CtsR is a transcriptional regulator that represses heat-shock genes in Bacillota. The site considered here comprised its N-terminal tail, its first helix and the end of a nearby helix, where nonpolar side chains lay among charged ones.

Target sequence: MPRITNIIERFIKEMLEETENGIIEIGRNELAEQFGCAPSQINYVLTTRFTPYKGYYIESRRGGGGYIKIMKVGIEEDQDIGNLIINVIGDSITKNKAYHLIEGLREENIISKREEMLMKAAIEDTALASVTTRRNDLRADILKNMLLILIR

Starting binder, a helical miniprotein of 91 residues: GLEEVIAYIFFLNYKAQKKIKSKKEKKELKKIKKKVKKFNKFLSEYVKRKENGLKTSEKEFEKFLKEKISFMKKNPELYGNGLKKLKKLLK

Structure prediction before any mutation:
């Protein structure tokens, strides 16, 4: 029995496979209209099926029915795990995005449970409390350094 | 599988709409755009009926596929290798 959420997931994957760079831009409302479904179903698919730990990065612009940018960060396409780390983390990362990335690495057995717990503690707002400006930049730097040691 | 076929047809419809939008101005393109929208509407309603346990038939979907394939053959510039891949999925 077909499920609209599975169909949406496969559609987005087809779009990503057809691009040269593994990047697509599409409106959230455009997707909902395409499939005749509620925007909440689109959000469900994006947040559960296209996560950083599954190799996807989603960037959204603020401003209502804004566009979303979905990127596949593929290890199979001549990228190593180090390039994945750099591309997903970038120069700045929020605590919540860092948490999701760390959890995904645990779920993929790339890091241990203890490593997950330590990494979350190290990038937590309480650990970075003495830094009031560019805290997200520092978080990104710390996370990248830890992962380069742990994943190699 | 059925989900793969339906998802790919949604993808083909999206690509066609994007190409039509970039080639504005001809009345013939408006007719093509309308037809592509009707394909999307059928798929959306068909999936909704299946998800809700309502009656759907394989013959209904087969009729839709024949119509979609015929449309793709008449408009090859919109689909590239899409017809070949669709036929492979239908095997």
């Amino acid at each position: 029995m077909p499920r609209i959420t599975n169909i949406i997931e496969r559609f987005i994957k087809e779009m990503l496979e057809e691009t040269e760079n593994g990047i697509i831009e599409i409106g959230r409302n455009e997707l909902a209209e395409q499939f005749g479904c509620a925007p909440s179903q689109i959000n469900y698919v994006l947040t559960t099926r296209f996560t950083p730990y599954k190799g996807y990065y989603i960037e959204s612009r603020r401003g209502g029915g804004g566009y979303i940018k979905i990127m596949k960060v593929g290890i199979e396409e001549d990228q190593d795990i180090g390039n994945l780390i750099i591309n997903v983390i970038g120069d700045s990362i929020t605590k919540n995005k860092a948490y999701h990335l760390i959890e995904g690495l645990r779920e993929e057995n790339i890091i241990s449970k203890r490593e997950e717990m330590l990494m979350k503690a190290a990038i937590e707002d309480t650990a970075l409390a003495s830094v009031t400006t560019r805290r997200n930049d520092l978080r990104a730097d710390i996370l990248k350094n830890m992962l380069l040691i742990l994943i190699r | 599988g059925l989900e793969e076929v339906i998802a790919y047809i949604f993808f083909l419809n999206y690509k066609a709409q994007k190409k039509i939008k970039s080639k504005k101005e001809k009345k013939e393109l408006k007719k093509i755009k309308k037809k592509v929208k009707k394909f999307n509407k059928f798929l959306s309603e068909y999936v909704k009926r299946k998800e809700n346990g309502l009656k759907t038939s394989e013959k209904e979907f087969e009729k839709f596929l024949k119509e979609k394939i015929s449309f793709m053959k008449k408009n090859p510039e919109l689909y590239g290798n899409g017809l070949k891949k669709l036929k492979k999925l239908l095997k």

The binder met this site mainly with its first two helices, and every substitution below was made in the binder. All structures and binding effects were computed and would need confirming by experiment.

## Mutant 1

This mutant had tryptophan in place of Ala7, which lay against target Ile7 and Arg10, and alanine in place of Gln17, which grazed target Gln34. The predicted effect on binding was neutral, so the starting design remained the running best. Trp7 also reached target Glu14, but binder Tyr8 lost that contact, suggesting that the bulky ring merely redistributed the packing.

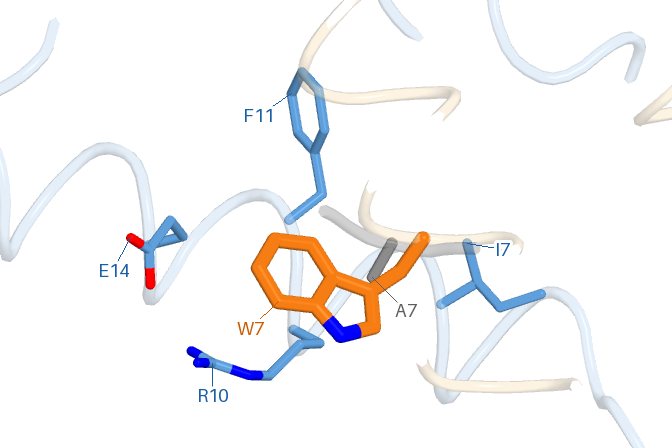
Tryptophan in place of Ala7 near target Ile7, Arg10 and Glu14, with the old side chain gray, the new one orange and target residues blue. These views use one predicted model apiece and draw its polar contacts as dashes; some don't hold up in repeat predictions, and the text doesn't count them.

## Mutant 2

Aspartate replaced Glu4, which brushed target Arg10, and phenylalanine replaced Tyr14, which rested on target Phe11, Met15 and Ile26. After these substitutions, predicted affinity was about the same. Phe14 kept those nonpolar contacts, so the hydroxyl seemed dispensable. Asp4 and binder Glu3 formed salt bridges with target Arg10 to no evident benefit.

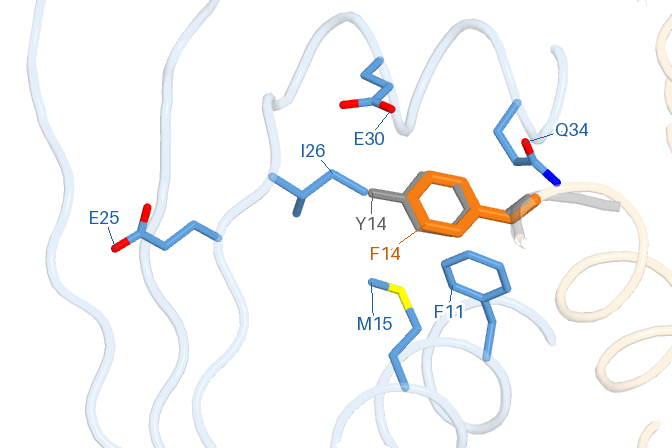
Phenylalanine in place of Tyr14 near target Phe11, Met15 and Ile26.

## Mutant 3

Serine replaced Glu3, which hydrogen-bonded to target Asn6 and the backbone of target Arg3. Leucine replaced Phe11, which covered target Phe11, Glu14, Met15 and Glu18. Modelled recognition of the target was about equal to that of the running best. Ser3 made only glancing contacts, implying that the hydrogen bonds were expendable, while Leu11 preserved most of the ring's packing.

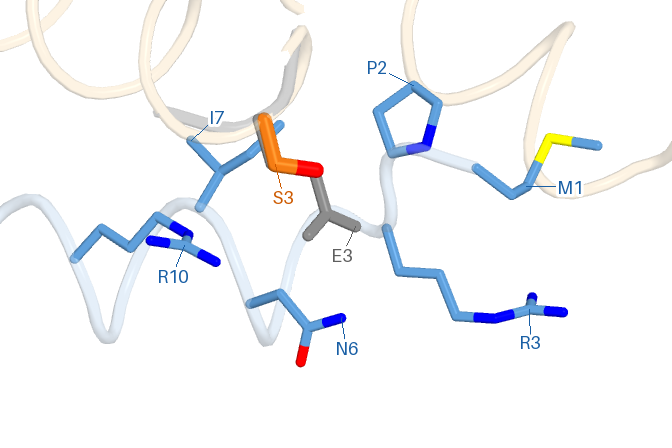
Serine in place of Glu3 near target Pro2, Arg3 and Asn6.

## Mutant 4

Tryptophan replaced Glu3, beside the target's tail, and leucine replaced Ile6, which touched target Ile7. Tyrosine replaced Glu51, which lay along target Arg3 and accepted a hydrogen bond from the backbone of target Ile4. The computed effect on binding was negative, and no reliable complex emerged. The large rings may have crowded the tail, though no substitution could be blamed individually.

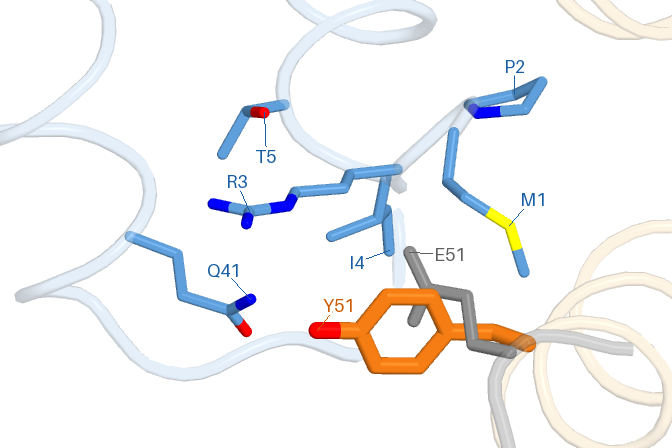
Tyrosine in place of Glu51 near target Arg3 and Ile4.

## Mutant 5

Glutamine replaced Leu2, which touched target Pro2, and glycine replaced Lys85, the salt-bridge partner of target Glu14. Serine replaced Phe10, which sat among target Ile7, Phe11, Gln34 and Phe35. Predicted affinity was lower, and the binder's placement was uncertain. Serine would leave this largely hydrophobic pocket unfilled, although the other losses could also have contributed.

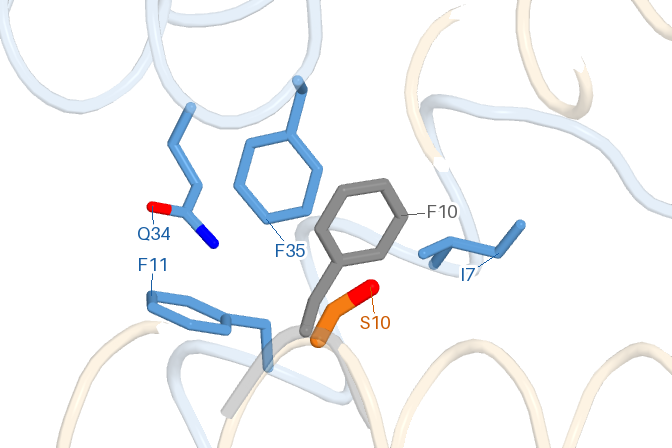
Serine in place of Phe10, overlaid on the earlier complex, near target Ile7, Phe11, Gln34 and Phe35.

## Mutant 6

This mutant carried asparagine in place of Phe11, which lay on the target's first helix, and leucine in place of Val47, which met target Ile4 and Ile7. Predicted recognition roughly matched the running best, though without a dependable binding geometry. Leucine conserved hydrophobic character, but the apparent tolerance of asparagine remained unexplained.

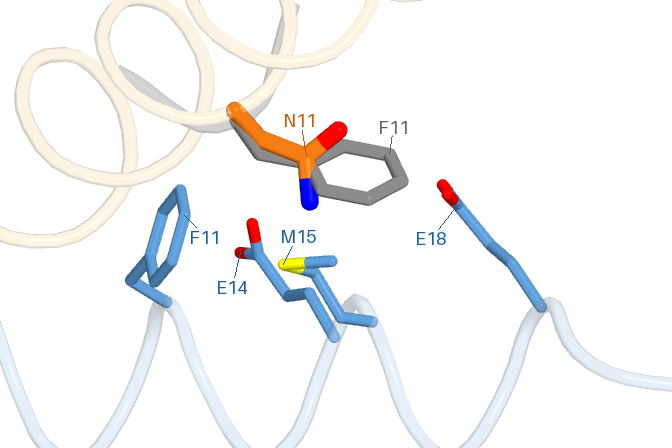
Asparagine in place of Phe11 near target Phe11, Glu14, Met15 and Glu18.

## Mutant 7

Lysine replaced Phe10 in the pocket beside target Phe35, and threonine replaced Val47 against the two target isoleucines. The predicted effect on binding was negative, with no clear docking arrangement. Both substitutions brought polar groups to nonpolar surfaces, where shedding water would probably be costly.

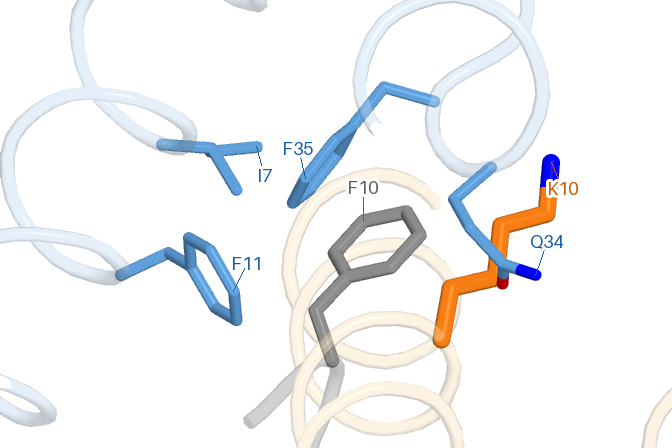
Lysine in place of Phe10 near target Ile7, Phe11, Gln34 and Phe35.

## Mutant 8

Tyrosine replaced Phe11, which spanned target Phe11, Glu14, Met15 and Glu18. Aspartate replaced Phe71, a third-helix residue with no stable target contact. Computed affinity was higher, and this mutant became the running best. Tyr11 touched the same residues as before and Asp71 none, so the contacts did not explain the gain.

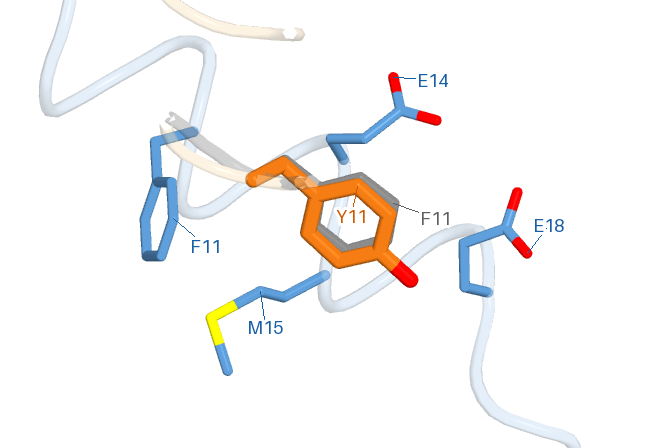
Tyrosine in place of Phe11 near target Phe11, Glu14, Met15 and Glu18.

## Mutant 9

Glutamate replaced Tyr14, then packed against target Phe11, Met15, Ile26 and Gln34. Leucine replaced Lys18, which formed a salt bridge with target Glu30. Predicted recognition was far poorer than in the running best, and no trustworthy complex was obtained. A carboxylate on a hydrophobic patch bordered by acids was a plausible cause, though it was not tested alone.

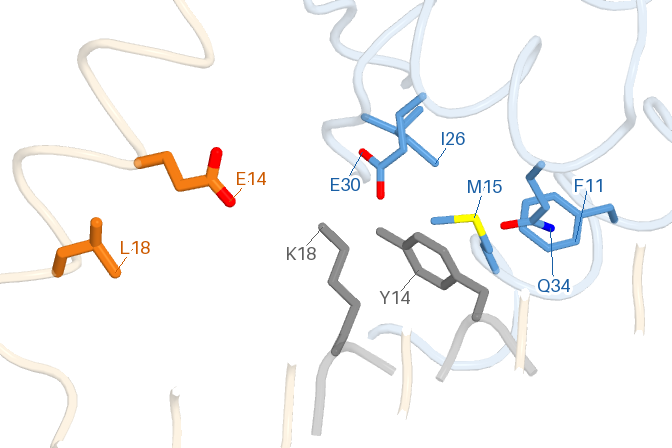
Glutamate in place of Tyr14 and leucine in place of Lys18, overlaid on the earlier complex, near target Phe11, Met15 and Glu30.

## Mutant 10

Tryptophan replaced Tyr8, which leaned on target Glu14, and lysine replaced Val47, which contacted target Ile4 and Ile7. The modelled effect on binding was strongly negative, leaving the binder's position unresolved. Burying a charge against the isoleucines may have been responsible, as may the larger ring.

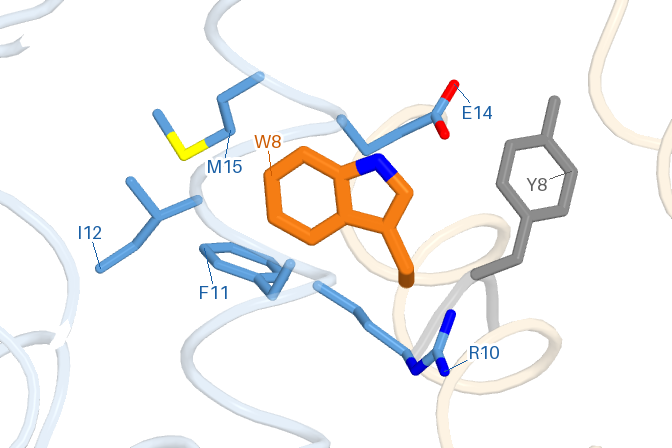
Tryptophan in place of Tyr8, overlaid on the earlier complex, near target Arg10, Phe11 and Glu14.

## Mutant 11

Glutamine replaced Phe10, which nestled against target Ile7, Phe11, Gln34 and Phe35, and tyrosine replaced Lys50, which touched target Pro2. Expected affinity was lower, without a convincing bound structure. Serine, lysine and glutamine at binder position 10 had all accompanied declines, pointing to a need for a nonpolar side chain.

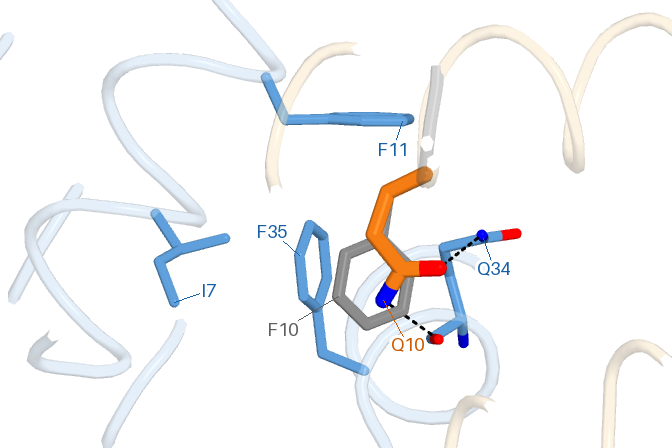
Glutamine in place of Phe10 near target Ile7, Phe11, Gln34 and Phe35.

## Mutant 12

Glutamates replaced both Lys18, the partner of target Glu30, and Lys38, a second-helix residue without steady target contact. Predicted recognition was greatly improved, making this the running best. The contacts offered no explanation: Glu38 stayed clear of the target, and binder Glu18 put a like charge near target Glu30. Reducing the lysine-rich binder's positive charge may have helped. The salt bridge, at least, appeared unnecessary.

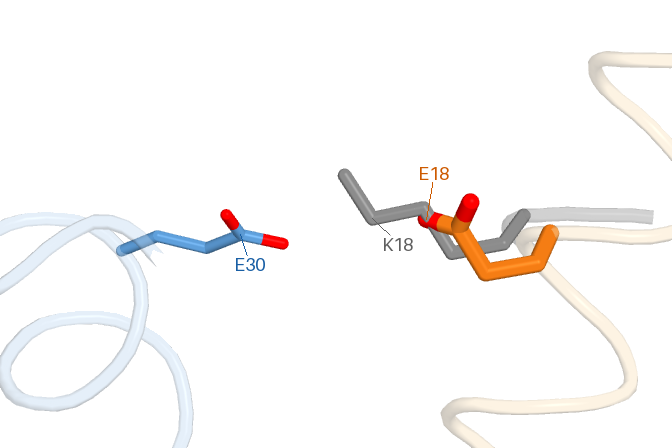
Glutamate in place of Lys18 near target Glu30.

## Mutant 13

Tryptophan replaced Tyr11, which lay across target Phe11, Glu14, Met15 and Glu18, and glutamine replaced Glu51, which hydrogen-bonded to the backbone of target Ile4. The computed effect on binding was strongly negative, and the docking was unreliable. Tryptophan may have been too large, or the neutral amide a poorer partner for the start of the target's helix.

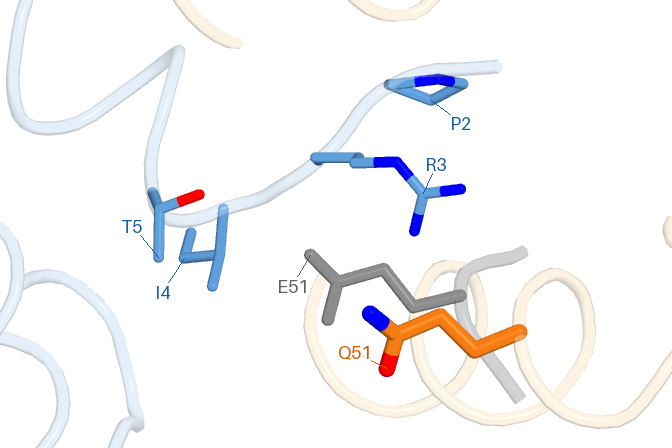
Glutamine in place of Glu51, overlaid on the earlier complex, near target Arg3 and Ile4.

## Mutant 14

Asparagine replaced Lys15, which then had no persistent target contact, and tyrosine replaced Asn40, which skimmed target Gln34. Predicted affinity was much lower. Tyr40 packed and hydrogen-bonded against target Phe35 and Gly36, but binder Ser44 lost its bond to target Phe35, and binder Val47 left target Ile4 and Ile7. The ring may have levered the second helix away.

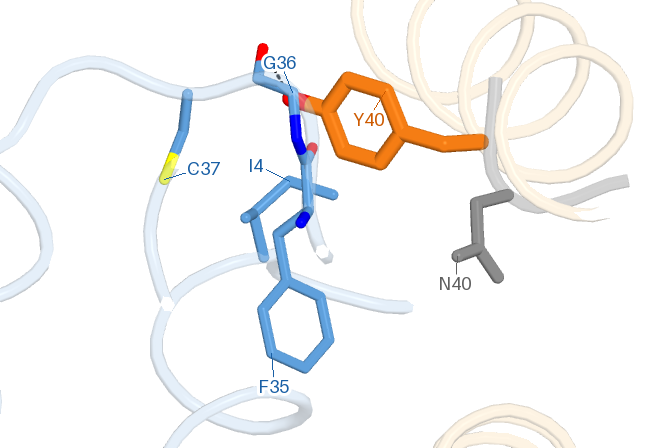
Tyrosine in place of Asn40 near target Phe35 and Gly36, with the earlier binder overlaid on the new complex.

## Mutant 15

Phenylalanine returned in place of Tyr11, on the target's first helix. Methionine replaced Gln17, which grazed target Gln34, and serine replaced Lys26, a loop residue without stable target contact. Modelled recognition was greatly improved, and the mutant became the running best. Phe11 kept tyrosine's contacts, while neither Met17 nor Ser26 engaged the target. Binder Glu18 no longer approached target Glu30, and binder Phe10 regained a backbone hydrogen bond with target Gln34, so a subtle repositioning may have helped.

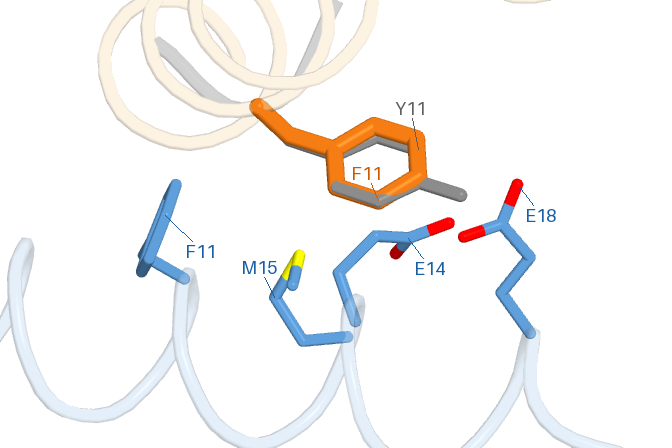
Phenylalanine in place of Tyr11 near target Phe11, Glu14, Met15 and Glu18.

## Mutant 16

Histidine replaced Tyr8, beside target Glu14; serine replaced Tyr14, which covered target Phe11, Met15, Glu30 and Gln34; and lysine replaced Glu51, beside target Arg3 and Ile4. The predicted effect on binding was negative. His8 hydrogen-bonded to target Glu14, but Ser14 touched only target Phe11, and Lys51 merely brushed target Met1. The lost packing and backbone bond probably outweighed the new interaction.

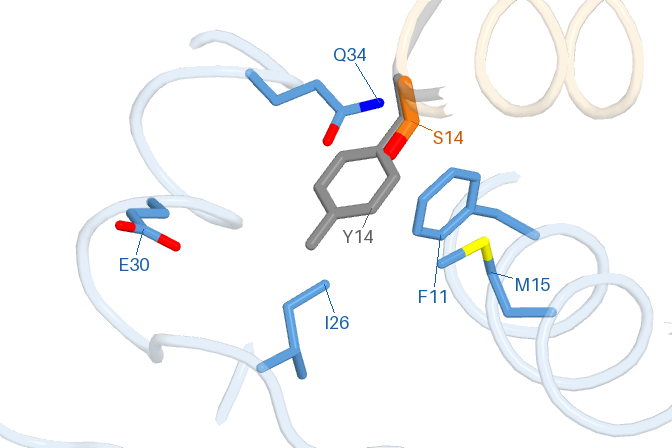
Serine in place of Tyr14 near target Phe11, Met15, Glu30 and Gln34.

## The resulting design

Mutant 15 was the best overall, with a confidently modelled interface and predicted binding far better than at the start. It carried Met17, Glu18, Ser26, Glu38 and Asp71, all outside the main contact surface.

Final sequence: GLEEVIAYIFFLNYKAMEKIKSKKESKELKKIKKKVKEFNKFLSEYVKRKENGLKTSEKEFEKFLKEKISDMKKNPELYGNGLKKLKKLLK

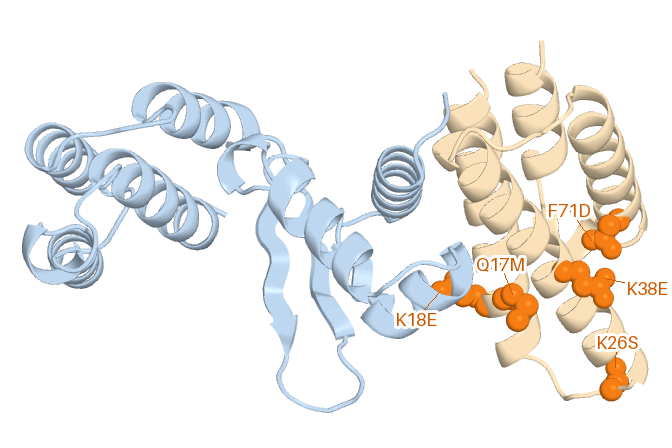
The final complex, with the target pale blue, the binder pale orange and the side chains that differ from the start as orange spheres.

The predictions favored a hydrophobic core on the binder: phenylalanine at position 10 against target Ile7 and Phe35, an aromatic ring at 14 over target Phe11 and Met15, and an aliphatic residue at 47 against target Ile4 and Ile7. Position 11 was more permissive, with phenylalanine or tyrosine in the leading designs. Glutamate was preferred at 51, where it bonded to the target's backbone.

The predictions disfavored polar or charged residues at binder positions 10, 14 and 47, and bulky additions at 3, 8 and 40, whereas removing peripheral lysines accompanied both large gains. Since substitutions always came in groups, these preferences remained inferences. Overall, the models favored preserving the nonpolar core over adding contacts around its rim.